Biochemist: A tryptophan in a loop stands out at this site. What protein does it belong to?

Structural biologist: A DUF4443 domain-containing protein from Thermoplasmata, here targeted by a nanobody. All structures and effects come from a prediction model and may not reflect real binding.

Biochemist: The target sequence is: MLILDRDVLPTNSSYTDADVAYVLIYLNSRSHVSRSELSNYLCIGEGSFRGLLSIMVDAGLVGIHRKGIYMMENGRKMYLKMGIRPVDIDIGFTLGTYNQGIKVFAAAGKIGDGMEQVKVSTAYGGVGCTTWVMKNDQIHMPPHWEFSRSNVDASEKIMDEADMHNGDVFLMCGAESPRAARVAAMMVALDLVG
The starting nanobody, numbered sequentially rather than by an antibody scheme, is: QVQLQESGGGLVQAGGSLRLSCAASGNTSRIYIMGWYRQAPGKEREFVAAISRGGDTDYADSVKGRFTISRDNAKNTVYLQMNSLKPEDTAVYYCASLFTGYWGQGTQVTVSS

The two are predicted to dock like this:
Amino acid sequence: MLILDRDVLPTNSSYTDADVAYVLIYLNSRSHVSRSELSNYLCIGEGSFRGLLSIMVDAGLVGIHRKGIYMMENGRKMYLKMGIRPVDIDIGFTLGTYNQGIKVFAAAGKIGDGMEQVKVSTAYGGVGCTTWVMKNDQIHMPPHWEFSRSNVDASEKIMDEADMHNGDVFLMCGAESPRAARVAAMMVALDLVG
Amino acid sequence: QVQLQESGGGLVQAGGSLRLSCAASGNTSRIYIMGWYRQAPGKEREFVAAISRGGDTDYADSVKGRFTISRDNAKNTVYLQMNSLKPEDTAVYYCASLFTGYWGQGTQVTVSS
């Protein structure tokens, strides 16, 4: 978990550490971003976004300027430590009406048979989580499946579009709304990076 | 919604064979990989075998050469042929749609010496 403690969140808050991660990722390539642009990107209401923003400011992750919201040094350090990149790849194997792909840097050693990823996804509104691992220059599915052998086109798309290197993980979570897919995928990724 | 139902478990002597079946029903259009896990008393659930819709298979090292997984796509059913059974194969066997939250209720396999 990044910074949000369930004991300190508002009872009916609509945001999680997934949203913290998405804000940092979104700001990484941008200098200043308006409140409305970020709230639209997260797909949460303005009131919920103000609550999230207040927490992130108090934690020193982001700052507010008349030109918009920007990432501060501690936010950049957290971003770099995460090693998480959302990636939309059209490869089939989708589990829901809406799906979110995420690359997780160097996390292959934390993957067992893929069941923990499914458990985390479903706890956050997903309908499952397909897990791929880059090993020996090939894409595998846990526990032992060399996916590349019979799924060449999908494997090449994953390798290229997610910029996969040996040890990297690619996740895809499905859900019945776009926001649920995004939240589930990010929470699985955050669980992996610890 | 997907429902998974196992059948074919039972009691068998060591060296014997059993065939498990798992029928999937409901919205099966996004079930790409089905497989089997097992859990012995006091142990964690472990992977046994899986098969993709296209017929690719994977097996745990402990069952390679003795177990064969197969699939009938028309019936949405997966089979586990278990040969040369050993007492250590004794467990509740669960069917699963891999990477989803769908599980069967389990079927008991007991291998006596």
Where does it sit?

Structural biologist: Its CDR1 lies against target residues Phe93 to Gly96, CDR2 against that tryptophan, Trp145, and CDR3 along the strand carrying Cys129. Each trial mutates the baseline, the best nanobody so far.

Biochemist: What about serine in place of Thr57 in CDR2, with tyrosine in place of Phe99 in CDR3?

Structural biologist: Thr57 grazes the target's Trp145. Phe99 pairs backbones with Cys129 and contacts Thr130, Met141 and Pro142. The predicted effect is neutral, so neither is kept. Tyrosine adds a hydrogen bond to Pro142's backbone, but the nanobody's Arg30 loses one to Gly96, perhaps cancelling the gain.

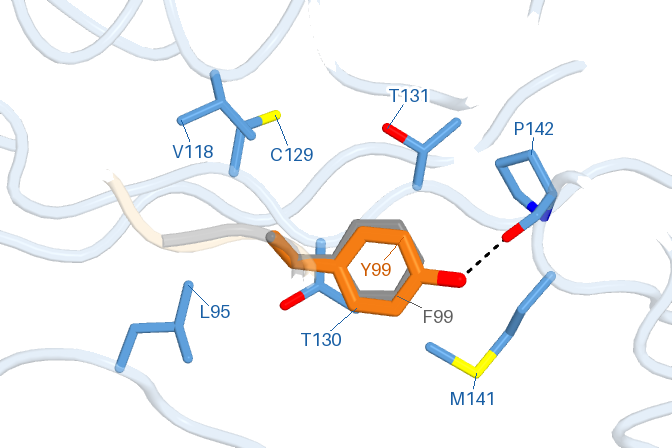
Tyrosine (orange) in place of Phe99 (gray), with target residues including Cys129 and Pro142 in blue. In every panel, a dashed line is a polar contact in that particular model; the text follows the consensus of the predictions, so the two can differ.

Biochemist: And phenylalanine in place of Ile33, in CDR1?

Structural biologist: Ile33 rests against the target's Met141 and Trp145. The modelled interface improves, and this becomes the baseline. The ring also reaches Phe93, probably filling this aromatic patch more fully, while the nanobody's Tyr32 gains a hydrogen bond to Thr94's backbone.

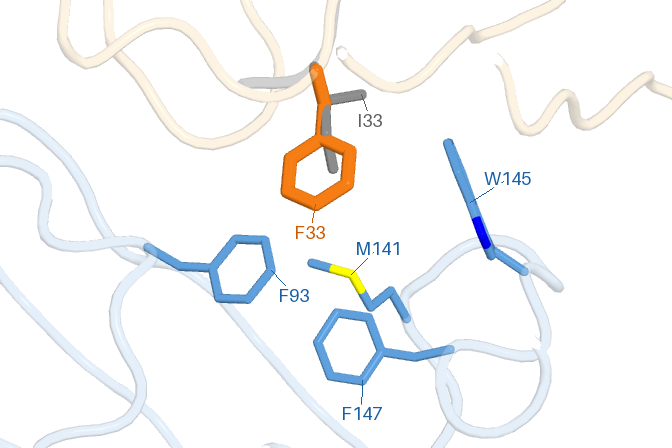
Phenylalanine in place of Ile33, among target Phe93, Met141, Trp145 and Phe147.

Biochemist: Glycine in place of Tyr32, with tyrosine in place of Asp56 in CDR2?

Structural biologist: Tyr32 covers the target's Phe93 to Leu95, and Asp56 lies against Trp145 and hydrogen-bonds to Ser150. The pair ranks far lower. The model cannot place the nanobody reliably, so either mutation could be responsible.

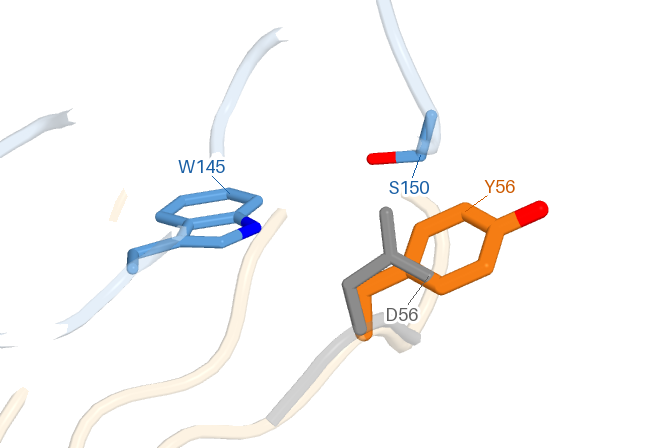
Tyrosine in place of Asp56, near target Trp145 and Ser150.

Biochemist: Tyrosine in place of Phe33, histidine in place of Phe99 and proline in place of Thr100?

Structural biologist: Phe33 occupies the aromatic patch, Phe99 pairs with the target's strand, and Thr100 touches its Leu95. The predicted effect is strongly negative, again without a trustworthy arrangement. Proline might distort the neighbouring backbone pairing, but that is a guess.

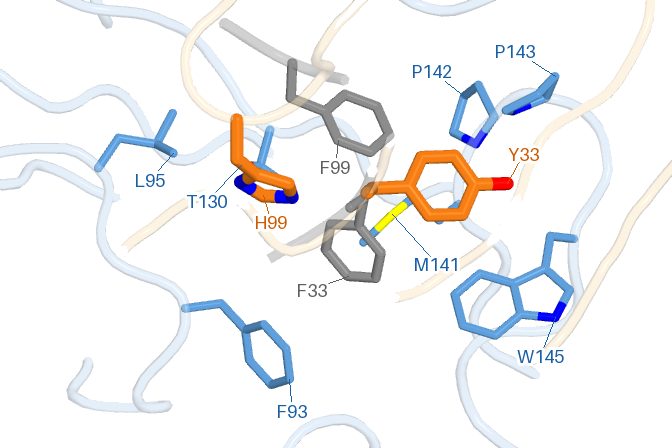
Histidine in place of Phe99 and tyrosine in place of Phe33, near target Phe93, Met141 and Trp145.

Biochemist: Histidine in place of Tyr32?

Structural biologist: Tyr32 spans the target's Phe93 to Leu95 and hydrogen-bonds to Thr94. The ranking hardly moves, and the baseline stays. Histidine retains that bond and the Phe93 contact. A new salt bridge from the nanobody's Arg30 to Glu176 may offset the reduced packing.

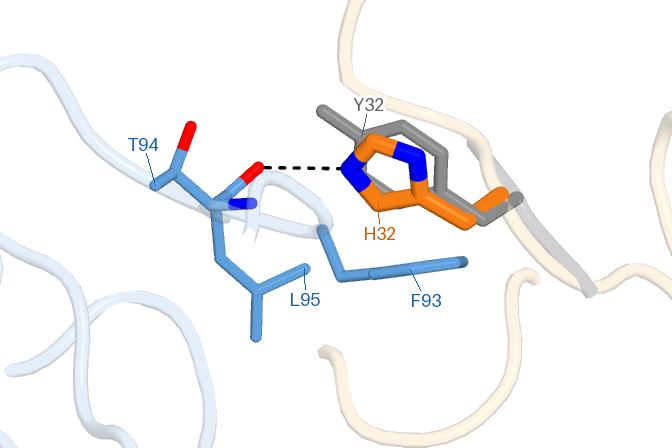
Histidine in place of Tyr32, beside target Phe93, Thr94 and Leu95.

Biochemist: Asparagine in place of Asp58 in CDR2, glutamine in place of Phe99 and asparagine in place of Thr100?

Structural biologist: Asp58 hydrogen-bonds to the target's His144 and Trp145, Phe99 contacts Thr130, Met141 and Pro142, and Thr100 meets Leu95. The predicted effect is strongly positive, and all three are kept. Gln99 preserves the Cys129 pairing and reaches Leu95, Asn58 retains only Trp145 packing, and Asn100 makes glancing contacts. The nanobody's Phe33 now reaches Phe147, and its Leu98 meets Gly114 and Met115. The loops may sit more snugly, though no single mutation can be credited.

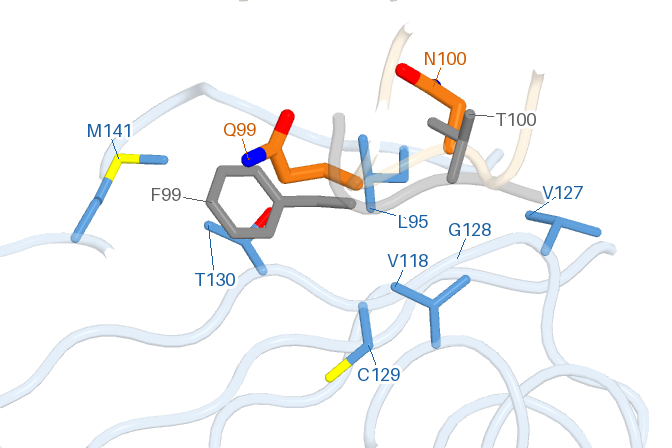
Glutamine in place of Phe99 and asparagine in place of Thr100, near target Leu95, Cys129 and Met141.

Biochemist: Phenylalanine in place of Tyr32, with isoleucine in place of Leu98 in CDR3?

Structural biologist: Tyr32 lines the target's Phe93 loop, and Leu98 touches Gly114 and Met115. They rank level with the baseline, which stays. The ring still covers the loop and isoleucine still meets Met115, so the main packing seems preserved.

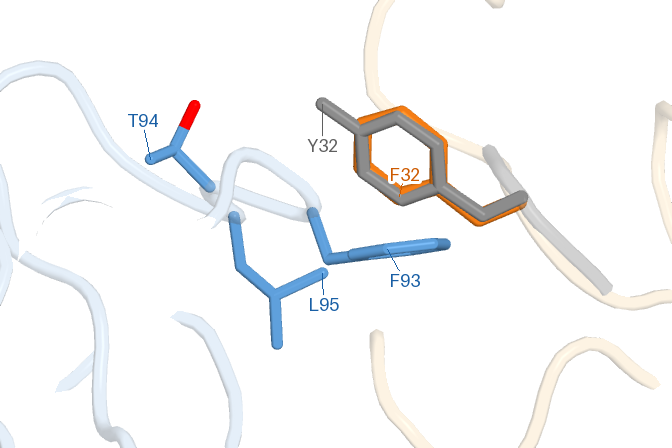
Phenylalanine in place of Tyr32, against target Phe93, Thr94 and Leu95.

Biochemist: And phenylalanine in place of Tyr32 alone?

Structural biologist: That removes only the hydroxyl from a residue bonded to the target's Thr94. The modelled interface is essentially unchanged, so tyrosine remains. Position 32 loses its hydrogen bond, but the nanobody's Arg30 forms one to Thr94, suggesting the hydroxyl is dispensable.

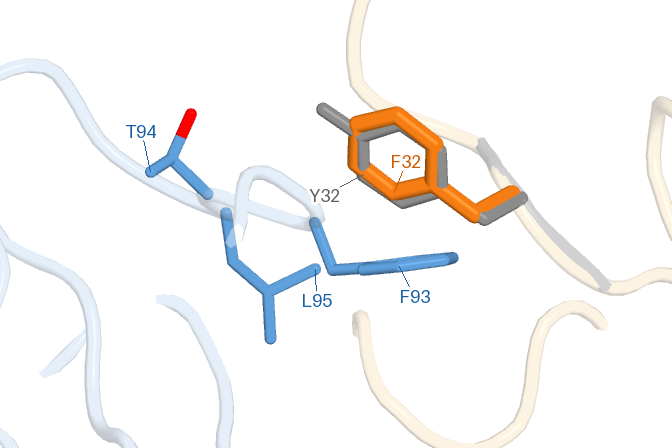
Phenylalanine in place of Tyr32, with target Phe93 to Leu95.

Biochemist: Leucine in place of Arg30 in CDR1, with valine in place of Ile51 in CDR2?

Structural biologist: Arg30 lies along the target's Leu95 and Gly96, hydrogen-bonding to the latter's backbone, while Ile51 skims Trp145. This is expected to hurt badly. Leu30 only brushes Leu95, Val51 has no stable contact, and the nanobody's Tyr32 loses its bond to Thr94. Losing arginine's reach and hydrogen bonding is the likelier cause, though it isn't isolated.

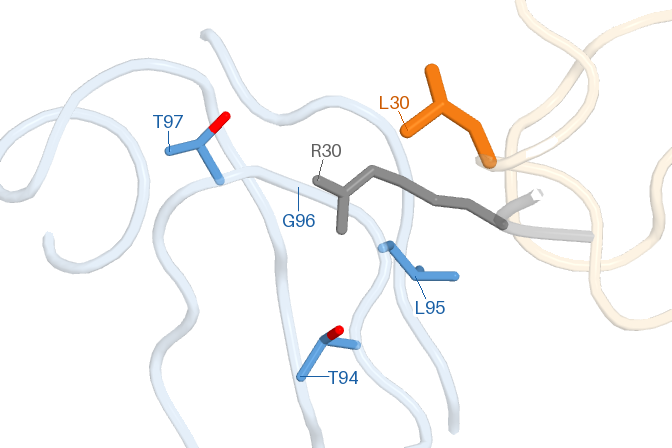
Leucine in place of Arg30, near target Thr94 to Thr97.

Biochemist: Isoleucine in place of Phe33, glycine in place of Gln99 and tryptophan in place of Asn100?

Structural biologist: Phe33 contacts the target's Phe93, Met141, Trp145 and Phe147. Gln99 contacts Leu95, Thr130 and Met141, and Asn100 is peripheral. The modelled interface deteriorates sharply. Isoleucine misses both phenylalanines, glycine keeps only the backbone pairing, and tryptophan just grazes Met115 and Val118, apparently too little to compensate.

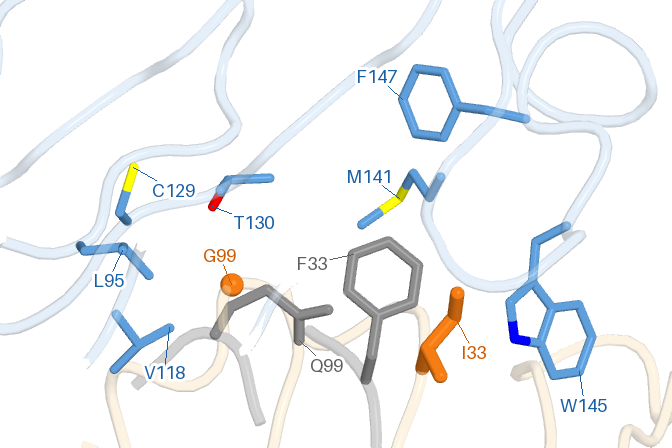
Glycine in place of Gln99 and isoleucine in place of Phe33, near target Cys129, Met141 and Trp145.

Biochemist: Leucine in place of Phe33, with isoleucine in place of Leu98?

Structural biologist: Phe33 fills the aromatic patch, and Leu98 meets the target's Gly114 and Met115. This ranks much lower. Leu33 holds only Trp145, while Ile98 keeps Met115. Since Ile98 is tolerated in an earlier trial, the missing ring is the probable cause.

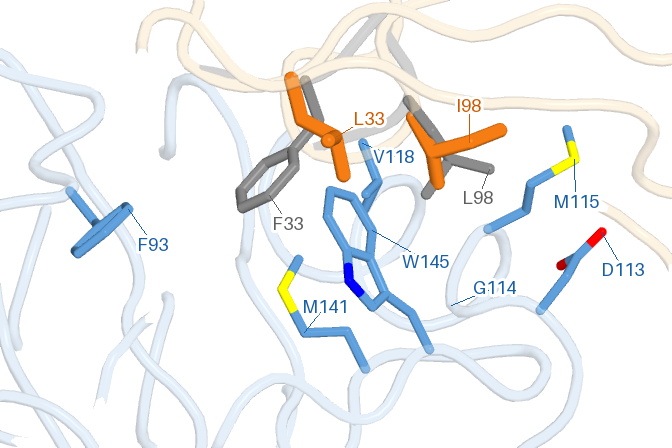
Leucine in place of Phe33 and isoleucine in place of Leu98, near target Met115 and Trp145.

Biochemist: Aspartate in place of Tyr32, with methionine in place of Gly101 in CDR3?

Structural biologist: Tyr32 covers the target's Phe93 to Leu95, and Gly101 just brushes Val118. The predicted effect is markedly negative. Aspartate retains only Phe93. Methionine reaches Val118, Lys119 and Thr122, but the nanobody's Leu98 loses Gly114 and Met115. Charge beside a greasy loop, a displaced CDR3, or both could explain it.

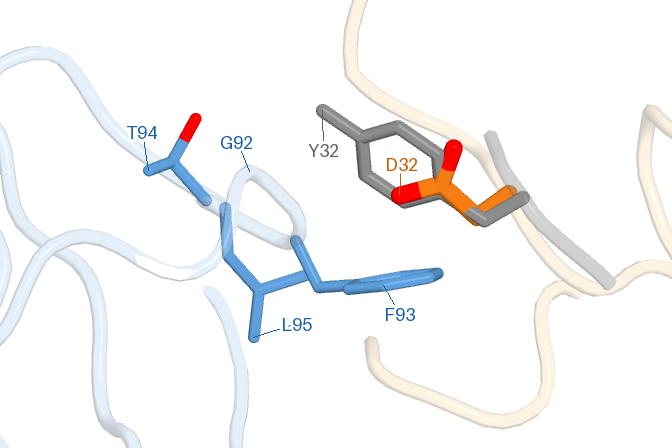
Aspartate in place of Tyr32, beside target Gly92 to Leu95.

Biochemist: Aspartate in place of Phe33?

Structural biologist: Phe33 sits among the target's Met141 and the rings of Phe93, Trp145 and Phe147. The mutation is expected to hurt greatly. Aspartate makes only faint contact with Met141, and a short, charged side chain presumably suits these hydrophobic surroundings poorly.

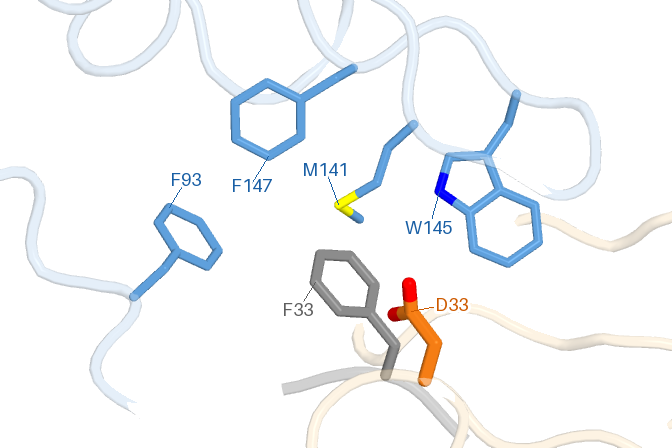
Aspartate in place of Phe33, among target Phe93, Met141, Trp145 and Phe147.

Biochemist: Isoleucine in place of both Tyr32 and Phe33?

Structural biologist: Those rings cover the target's Phe93 loop and aromatic patch. The design ranks far lower. Ile32 keeps Phe93 and Leu95 but loses Thr94, and Ile33 keeps only Met141. Hydrophobicity alone seems insufficient without a ring's breadth.

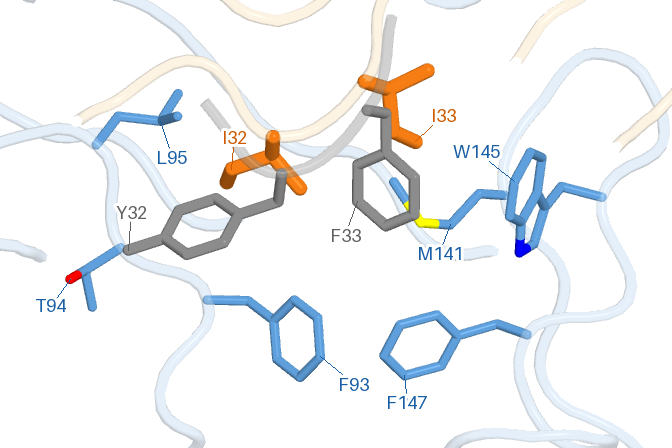
Isoleucine in place of Tyr32 and Phe33, near target Phe93, Leu95 and Met141.

Biochemist: Histidine in place of Asn58, with valine in place of Leu98?

Structural biologist: Asn58 touches the target's Trp145, and Leu98 its Gly114 and Met115. The pair is expected to help and joins the baseline. Histidine lies against His144 and Trp145 and hydrogen-bonds to Pro143's backbone, valine keeps Met115, and the nanobody's Arg30 gains a bond to Thr94. Histidine's added contacts are a plausible reason, though it is never tried alone.

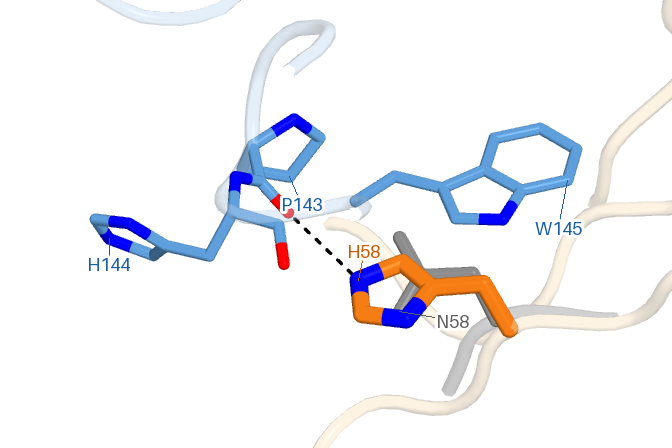
Histidine in place of Asn58, beside target Pro143, His144 and Trp145.

Biochemist: Tyrosine in place of Phe33, with leucine in place of Asn100?

Structural biologist: Phe33 occupies the aromatic patch, while Asn100 skims the target's Leu95, Val118 and Val127. The modelled interface deteriorates, so neither is kept. Tyrosine retains the packing and hydrogen-bonds to Asn151, and leucine settles against Leu95. However, the nanobody's Ser52 loses its Trp145 contact and Asp56 its hydrogen bond there, so the hydroxyl may disturb the fit.

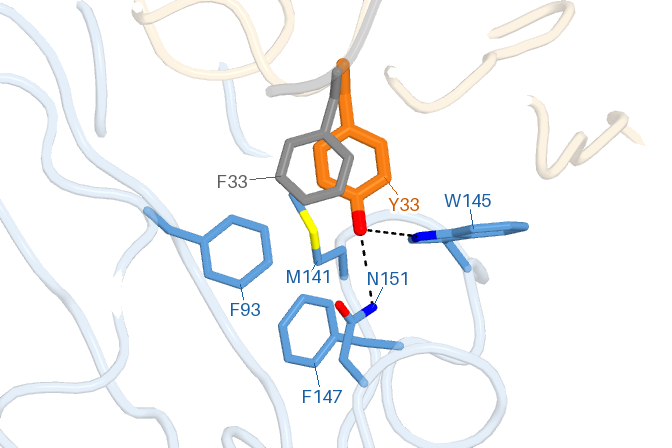
Tyrosine in place of Phe33, near target Trp145, Phe147 and Asn151.

Biochemist: Which design is best overall?

Structural biologist: The one carrying Phe33, His58, Val98, Gln99 and Asn100. It ranks far higher than the start, with a confidently predicted interface: QVQLQESGGGLVQAGGSLRLSCAASGNTSRIYFMGWYRQAPGKEREFVAAISRGGDTHYADSVKGRFTISRDNAKNTVYLQMNSLKPEDTAVYYCASVQNGYWGQGTQVTVSS

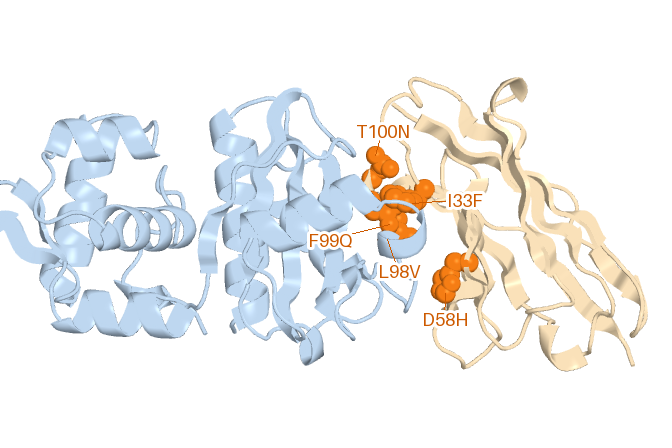
The final complex, with the target pale blue, the nanobody pale orange and side chains that differ from the start as orange spheres.

Biochemist: So what does this target want from a binder?

Structural biologist: The predictions favor phenylalanine at nanobody position 33, against the target's Phe93, Met141, Trp145 and Phe147. They also favor a ring at 32 and arginine at 30 along the target's Phe93 to Gly96 loop. In CDR2, Asp56 and His58 supply packing and hydrogen bonds around Trp145. In CDR3, glutamine at 99 packs while pairing backbones with Cys129, and a hydrophobic residue at 98 joins framework Tyr37 and Trp103 on the target's Met115.

They disfavor aspartate or aliphatic side chains at 33. With less certainty, since these come in combinations, they also warn against tyrosine at 33, losing the ring at 32, leucine at 30 and glycine at 99. Extra hydrogen bonds do not appear to make up for lost packing.